Designing a minibinder against IL-17F

The starting design is a 77-residue minibinder that lies against the cytokine IL-17F. Its second and third strands pair with either side of one target strand, while its two helices cover the neighbouring hydrophobic surface. All structures and binding outcomes here are computed, and none has been measured.

Target sequence: ILEAAVSAFGCLEGVSSHGCLNQKDPKFPTTVKVDIRISNSDRAFGMVHDVRNRSLAPWDYRLDEDPNRFPRVIADAQCRLSGCVSPLGQEDHSLNSVPIKQEILVLRREQRGCVPSYRLEKRVITVGCTCVTPVIQHQS

Starting binder sequence: HEEEEDEDEIVRERFELELGGRKLEINVEAEPSLLPEALAAVQVIAYIIAQTGEPGSFTMTPEQIRRFVEEFRRLLQ

Folding the sequences together gives this model.
Amino acid sequence: ILEAAVSAFGCLEGVSSHGCLNQKDPKFPTTVKVDIRISNSDRAFGMVHDVRNRSLAPWDYRLDEDPNRFPRVIADAQCRLSGCVSPLGQEDHSLNSVPIKQEILVLRREQRGCVPSYRLEKRVITVGCTCVTPVIQHQS
Amino acid sequence: HEEEEDEDEIVRERFELELGGRKLEINVEAEPSLLPEALAAVQVIAYIIAQTGEPGSFTMTPEQIRRFVEEFRRLLQ
Repeated sequence: ILEAAVSAFGCLEGVSSHGCLNQKDPKFPTTVKVDIRISNSDRAFGMVHDVRNRSLAPWDYRLDEDPNRFPRVIADAQCRLSGCVSPLGQEDHSLNSVPIKQEILVLRREQRGCVPSYRLEKRVITVGCTCVTPVIQHQS
Repeated sequence: HEEEEDEDEIVRERFELELGGRKLEINVEAEPSLLPEALAAVQVIAYIIAQTGEPGSFTMTPEQIRRFVEEFRRLLQ
């Protein structure tokens, strides 16, 4: 689904379609095409948003969009509170909300001529927040 | 001699995989001699998709795939 669209965008947005198709080389490089789709994505995403509101360290998502990165959109969590939600629904400042970090891999797409180039990159994101007791610095 | 050595034929393989609570449908188009590289690329790409949930389509040369897989192994160690 995206292969044709990506090719059209690449040719229309900044690379002449004549340059990619009219090269004097008798053959394009041999390539492998991989297309991956998700069968149940809508249901899984719906369930994730419910947890962020029910957490005692609730969070919101900030969307980071980059057209030259796969995935194009990364949802990065931001803790909503500095403290935690008490059982009565009020903020308890004796506890701390802290982000849960995770390293993910992302793929950078670079247009070098007619064949796209890919590079892997590590990126740290926040996947959510958790409620913890404060860190107390003790002198021994 | 038979003509079973016709390597310009493109093979289409379809896989299903479940990662991180997501069911992935994977379609690969490659010459038969490149299927091992294609499967290695699938593993890396499926890993990324499982983390983020964004589907994707990619076209790579064998050299790009080898670098891609090697970088993946290095980054996970």

The shared strand runs from V32 to S39 of the target, and the nearby surface includes target F70, L105, L107, Y118 and L120. Below, residues belong to the binder unless marked as the target's. Each variant is built on, and compared with, the working design, meaning the best one so far.

Is predicted binding diminished in the A46G/Q51V/E54L variant? Yes, it is diminished, and no reliable pose emerges. In the working design, Q51 on the first helix hydrogen-bonds to the backbone of target L105, and E54 in the following loop to that of target R72 and V73. Valine and leucine cannot make these side-chain bonds, and glycine may also weaken the helix.

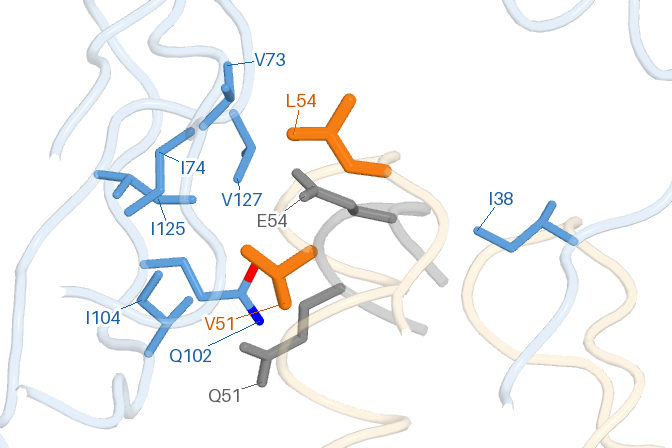
E54L and Q51V near target V73, I74 and I104, with old side chains in gray, new ones in orange and target residues in blue. These views use one predicted model apiece and draw its polar contacts as dashes; some don't hold up in repeat predictions, and the text doesn't count them.

How does L34M/I49T/M60R compare in predicted affinity? It falls short, and its placement is uncertain. All three original side chains meet hydrophobic surface: L34 at target V32, I49 at target I36, I38 and F70, and M60 at target Y118. Polar threonine or charged arginine may be costly to bury there.

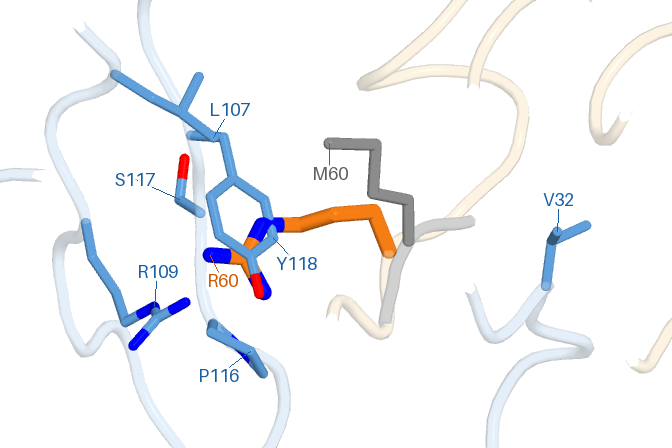
M60R, laid onto the earlier design's pose, near target V32, R109 and Y118.

Would V42I/E54M be expected to lose grip on the target? Yes, its grip would loosen, and the model settles on no clear pose. Isoleucine adds bulk where V42, on the first helix, meets target V34. Methionine removes the carboxylate with which E54 holds the target backbone. Either could be responsible.

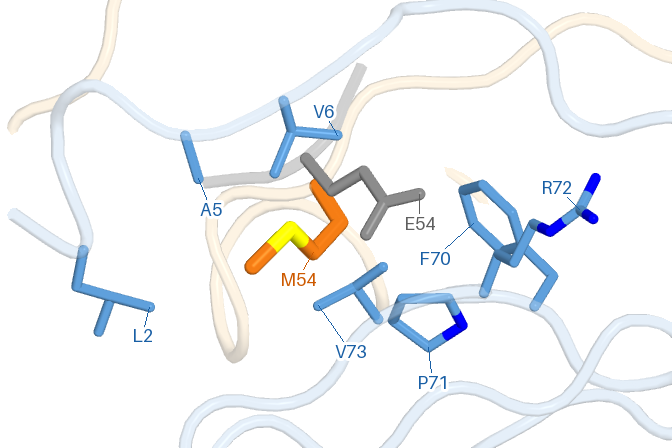
E54M beside target F70, P71, R72 and V73.

Does V42A/P55S/S57R favour predicted binding or disfavour it? It favours it, and this becomes the working design. A42 only grazes target V34 and I36. In the loop, S55 trades proline's contact with target R37 for a hydrogen bond to the backbone of target I38. On the third strand, R57 forms a salt bridge with target D35, though it lies near the like charge of target R37. The new polar bonds may explain the gain.

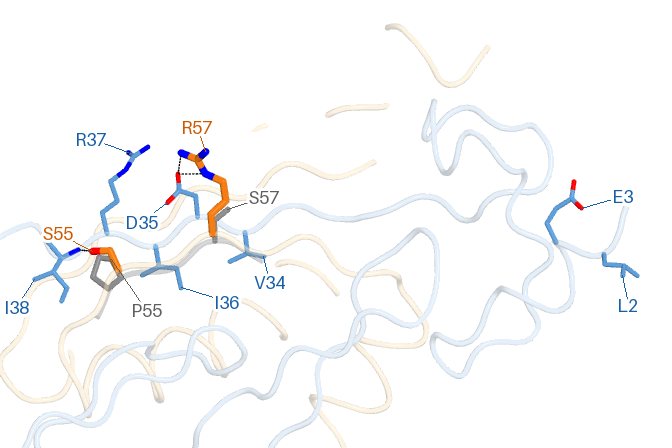
S57R and P55S beside target D35, R37 and I38.

Is modelled binding diminished in E25Q/R57H/F58Q? Yes, greatly, and no dependable pose remains. F58 on the third strand normally rests against target F70, L107 and Y118, a greasy pocket that probably suits glutamine poorly. The variant also removes the charges of R57, which pairs with target D35, and of E25, which lies across from target R37.

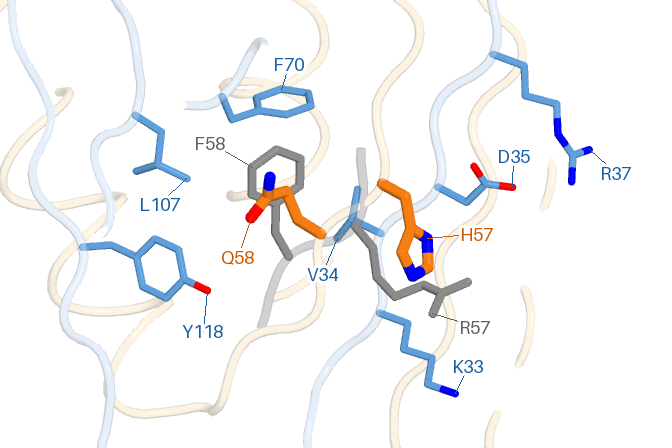
F58Q and R57H near target D35, F70, L107 and Y118.

Where does R57Y/F58A/E71K stand in predicted affinity? It falls far short, with no trustworthy placement. Alanine would leave the F58 pocket largely empty, tyrosine cannot form the R57 salt bridge, and lysine reverses the charge of E71, which bonds from the second helix to the backbone of target L120.

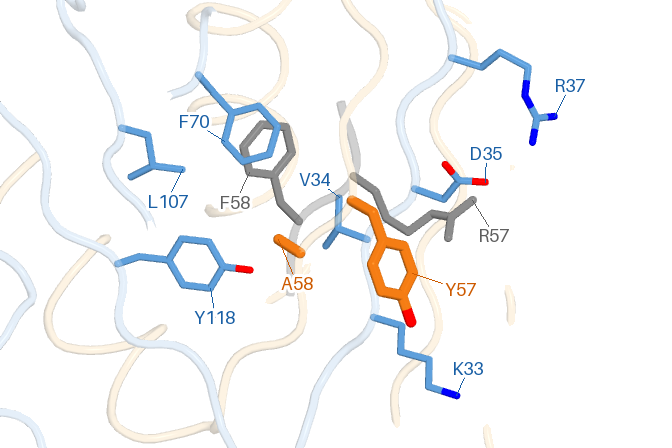
F58A and R57Y near target D35, F70, L107 and Y118.

If V44F/Q51L/E71P were made, would it be expected to lose grip? Yes, its grip would loosen sharply, and its pose is unresolved. Phenylalanine may crowd the spot where V44 meets target L120. The side-chain bonds from Q51 and E71 to the target backbone become impossible, and proline may distort the second helix.

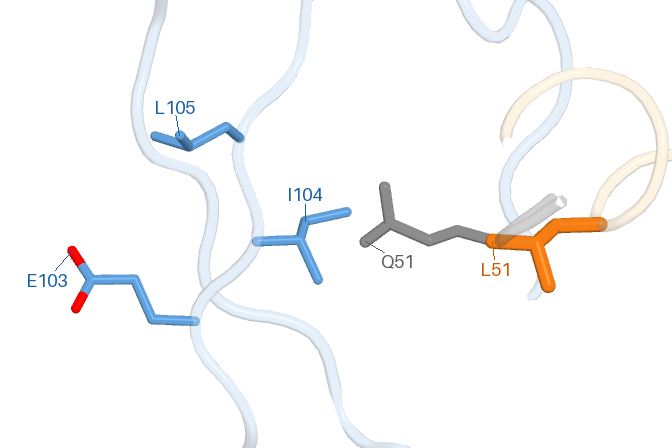
Q51L beside target E103, I104 and L105.

Is I49A/Q64E predicted to help binding or hinder it? It helps greatly, and both mutations enter the working design. A49 on the first helix still touches target I36 and F70 but no longer reaches target I38. E64 on the second helix exchanges a hydrogen bond to the backbone of target P116 for a salt bridge with target R109. A smaller residue at 49 may let the helix settle more comfortably, but its share cannot be separated from that of the new charge pair.

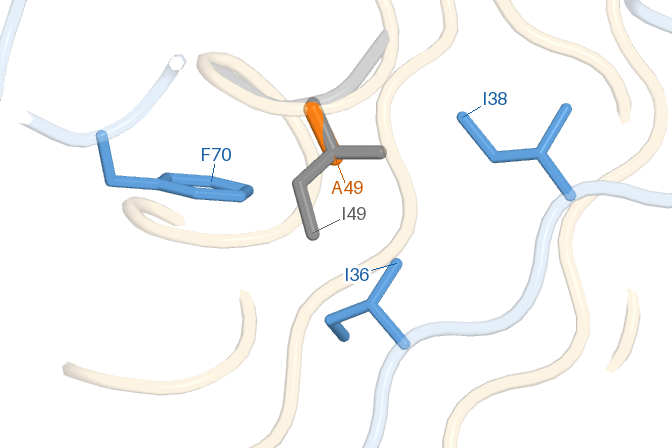
I49A beside target I36, I38 and F70.

Does E25D/Y47F diminish computed binding? No, it is about the same, and the working design stays. Position 25 pairs with target R37 through its backbone, which the shorter aspartate does too. F47 rests on target L105 as tyrosine does, suggesting that the hydroxyl adds little.

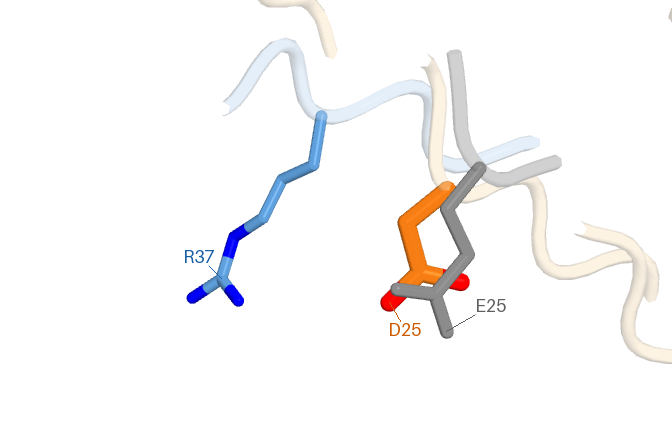
E25D beside target R37.

How does the predicted affinity of E29D/E63R/E71P compare? It falls short of the working design. D29 keeps the backbone pairing with target K33 but no longer packs against that residue. On the second helix, R63 loses contact with target V115, and P71 gives up both the hydrogen bond and the packing at target L120. L75 also leaves target L120, so the helix may be seated less well.

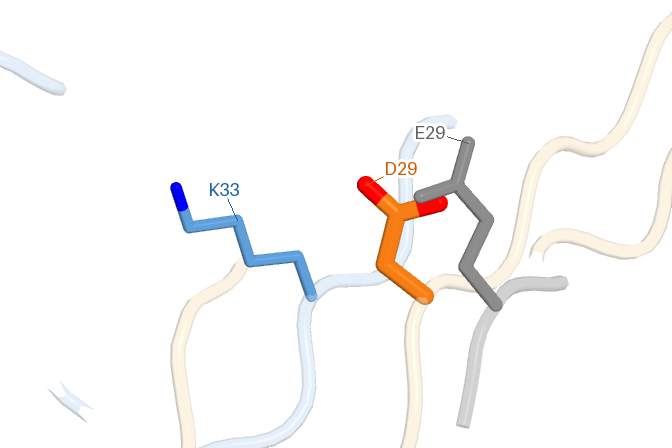
E29D beside target K33.

Would N27S/E54I/E63R lose grip in the model? Yes, its grip would loosen a great deal. S27 preserves the strand pairing with target D35, while R63 only brushes target V115. I54 retains contact with target P71 but loses target F70 and the bonds to target R72 and V73. Hydrophobic bulk seems a poor substitute for those bonds, though the other mutations may contribute.

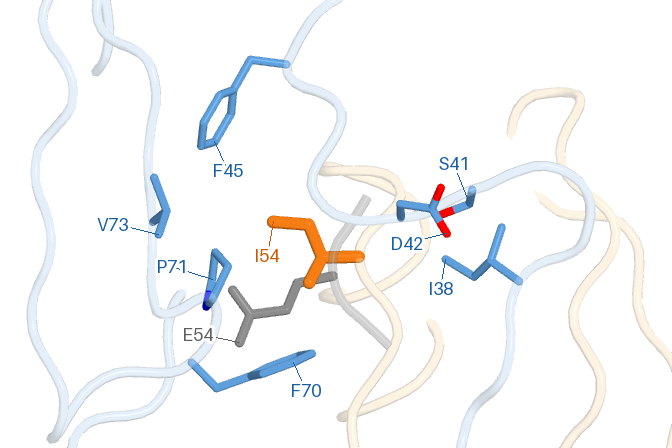
I54, from the E54I mutation, near target F70, P71 and V73.

Does R22F/K23R/N27T favour or disfavour modelled binding? It favours it, and all three second-strand mutations are carried forward. F22 keeps contact with target I38 and adds target R43, so a positive side chain gives way to a ring that can lie against arginine. R23 adds a hydrogen bond with target S39, and T27, a good strand former, still pairs with target D35. G20 and T52 gain backbone bonds to target R43 and F45, suggesting a closer hold on that loop.

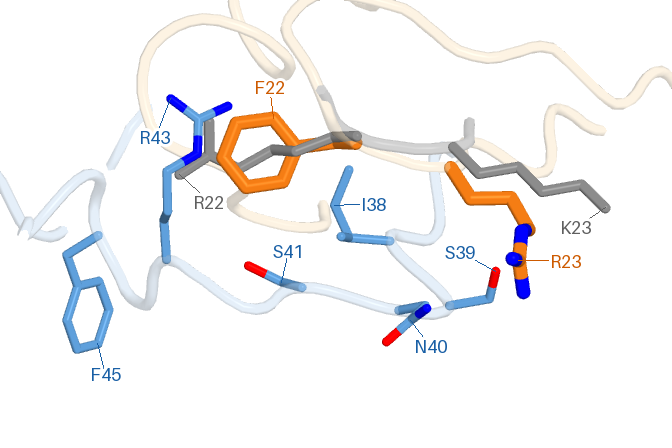
K23R and R22F near target I38, S39, R43 and F45.

Is predicted binding diminished by T52D/G56F/F72V? Yes, severely, and the binder cannot be placed with confidence. G56 pairs with the backbone of target I36, where there may be no room for a ring. Aspartate puts a charge where T52 lies against target F45, and valine shortens the side chain with which F72 covers target L105 and L120.

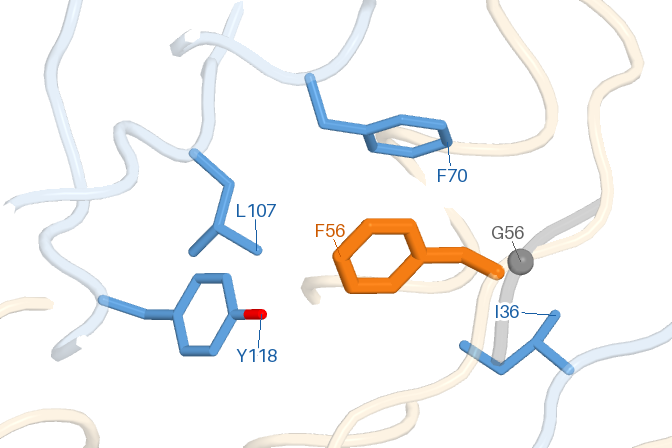
G56F near target I36, F70, L107 and Y118.

How does I26A/Q51Y measure up in predicted affinity? It falls far short. On the second strand, A26 scarcely reaches target I36, against which isoleucine packs, and L24 loses that contact too. Y51 touches target I104 and I125 but gives up the bond to the backbone of target L105. The added aromatic contact apparently cannot cover these losses.

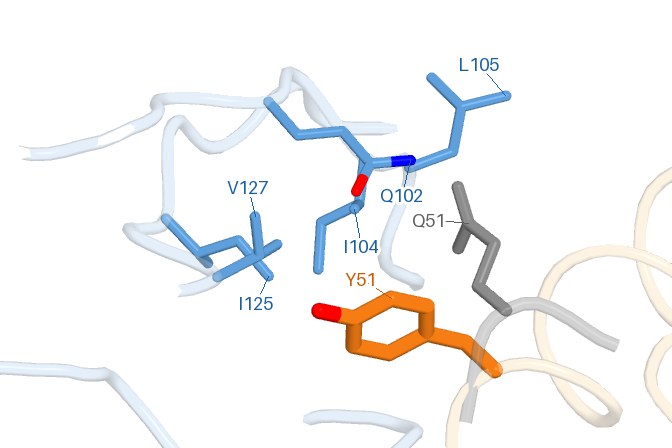
Q51Y beside target I104, L105 and I125.

Would E25D/E54I/F58L be expected to lose grip? Yes, its grip would loosen. D25 keeps its backbone pairing and has already been tolerated, which points toward the other two mutations. I54 touches target P71 and I74 but again lacks the glutamate's hydrogen bonds. L58 reaches target F70 and Y118 but no longer L107.

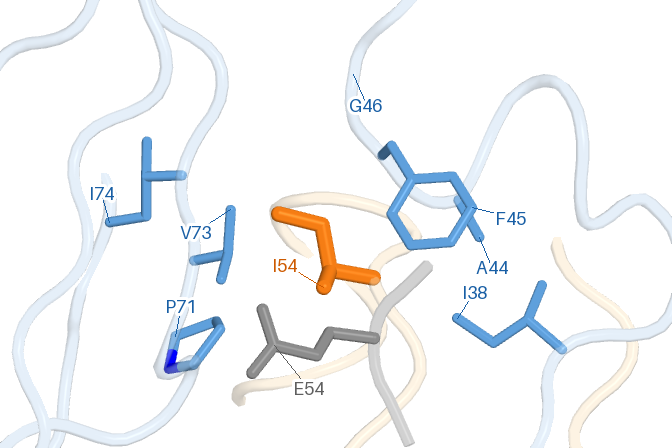
E54I near target F45, P71, V73 and I74.

Does R57F/F58M favour predicted binding or disfavour it? It disfavours it. F57 packs against target K33 and D35 and removes a positive charge from beside target R37, while M58 keeps all of phenylalanine's partners. The contacts do not explain the decline, although a flexible chain may fill the pocket less well than a ring.

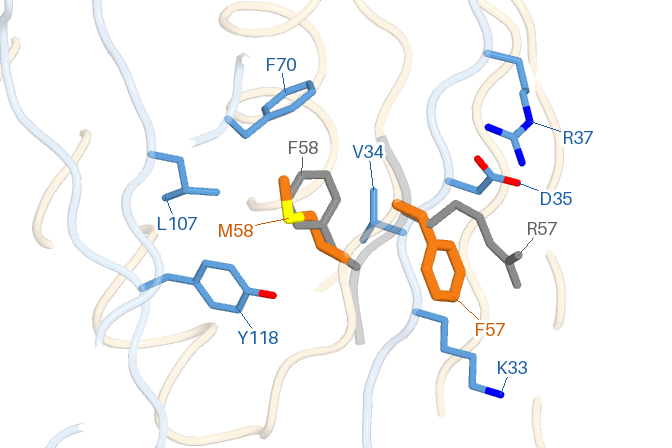
F58M and R57F near target K33, D35, F70, L107 and Y118.

The best design overall carries R22F/K23R/N27T/V42A/I49A/P55S/S57R/Q64E. It is predicted to bind far better than the start, and its interface is modelled with confidence.

Final binder sequence: HEEEEDEDEIVRERFELELGGFRLEITVEAEPSLLPEALAAAQVIAYIAAQTGESGRFTMTPEEIRRFVEEFRRLLQ

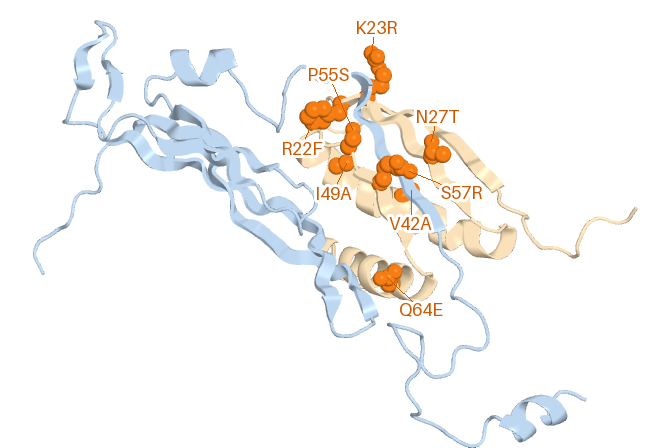
The final complex, with the target in pale blue, the binder in pale orange and side chains that differ from the start as orange spheres.

The predictions favour a binder that pairs with both edges of the target strand from V32 to S39 and covers the hydrophobic surface beside it. That means phenylalanine at 58 against target F70, L107 and Y118, and substantial nonpolar side chains at 26, 60 and 72. Small residues suit 42, 49 and 56, while phenylalanine at 22 and serine at 55 accompany gains near target I38. Q51, E54 and E71 supply polar side chains that bond to the target backbone. R57 and E64 also arrive with improvements, but their salt bridges are absent from the final model, so those pairings are less certain.

The predictions argue against replacing Q51 or E54 with hydrophobic residues, removing the ring at 58, adding bulk at 56, or putting proline at 71 in the second helix. Conservative changes at 25 and 47 appear tolerated. Because every variant combines mutations, these preferences are inferences, firmest where they recur, as at 51, 54 and 58.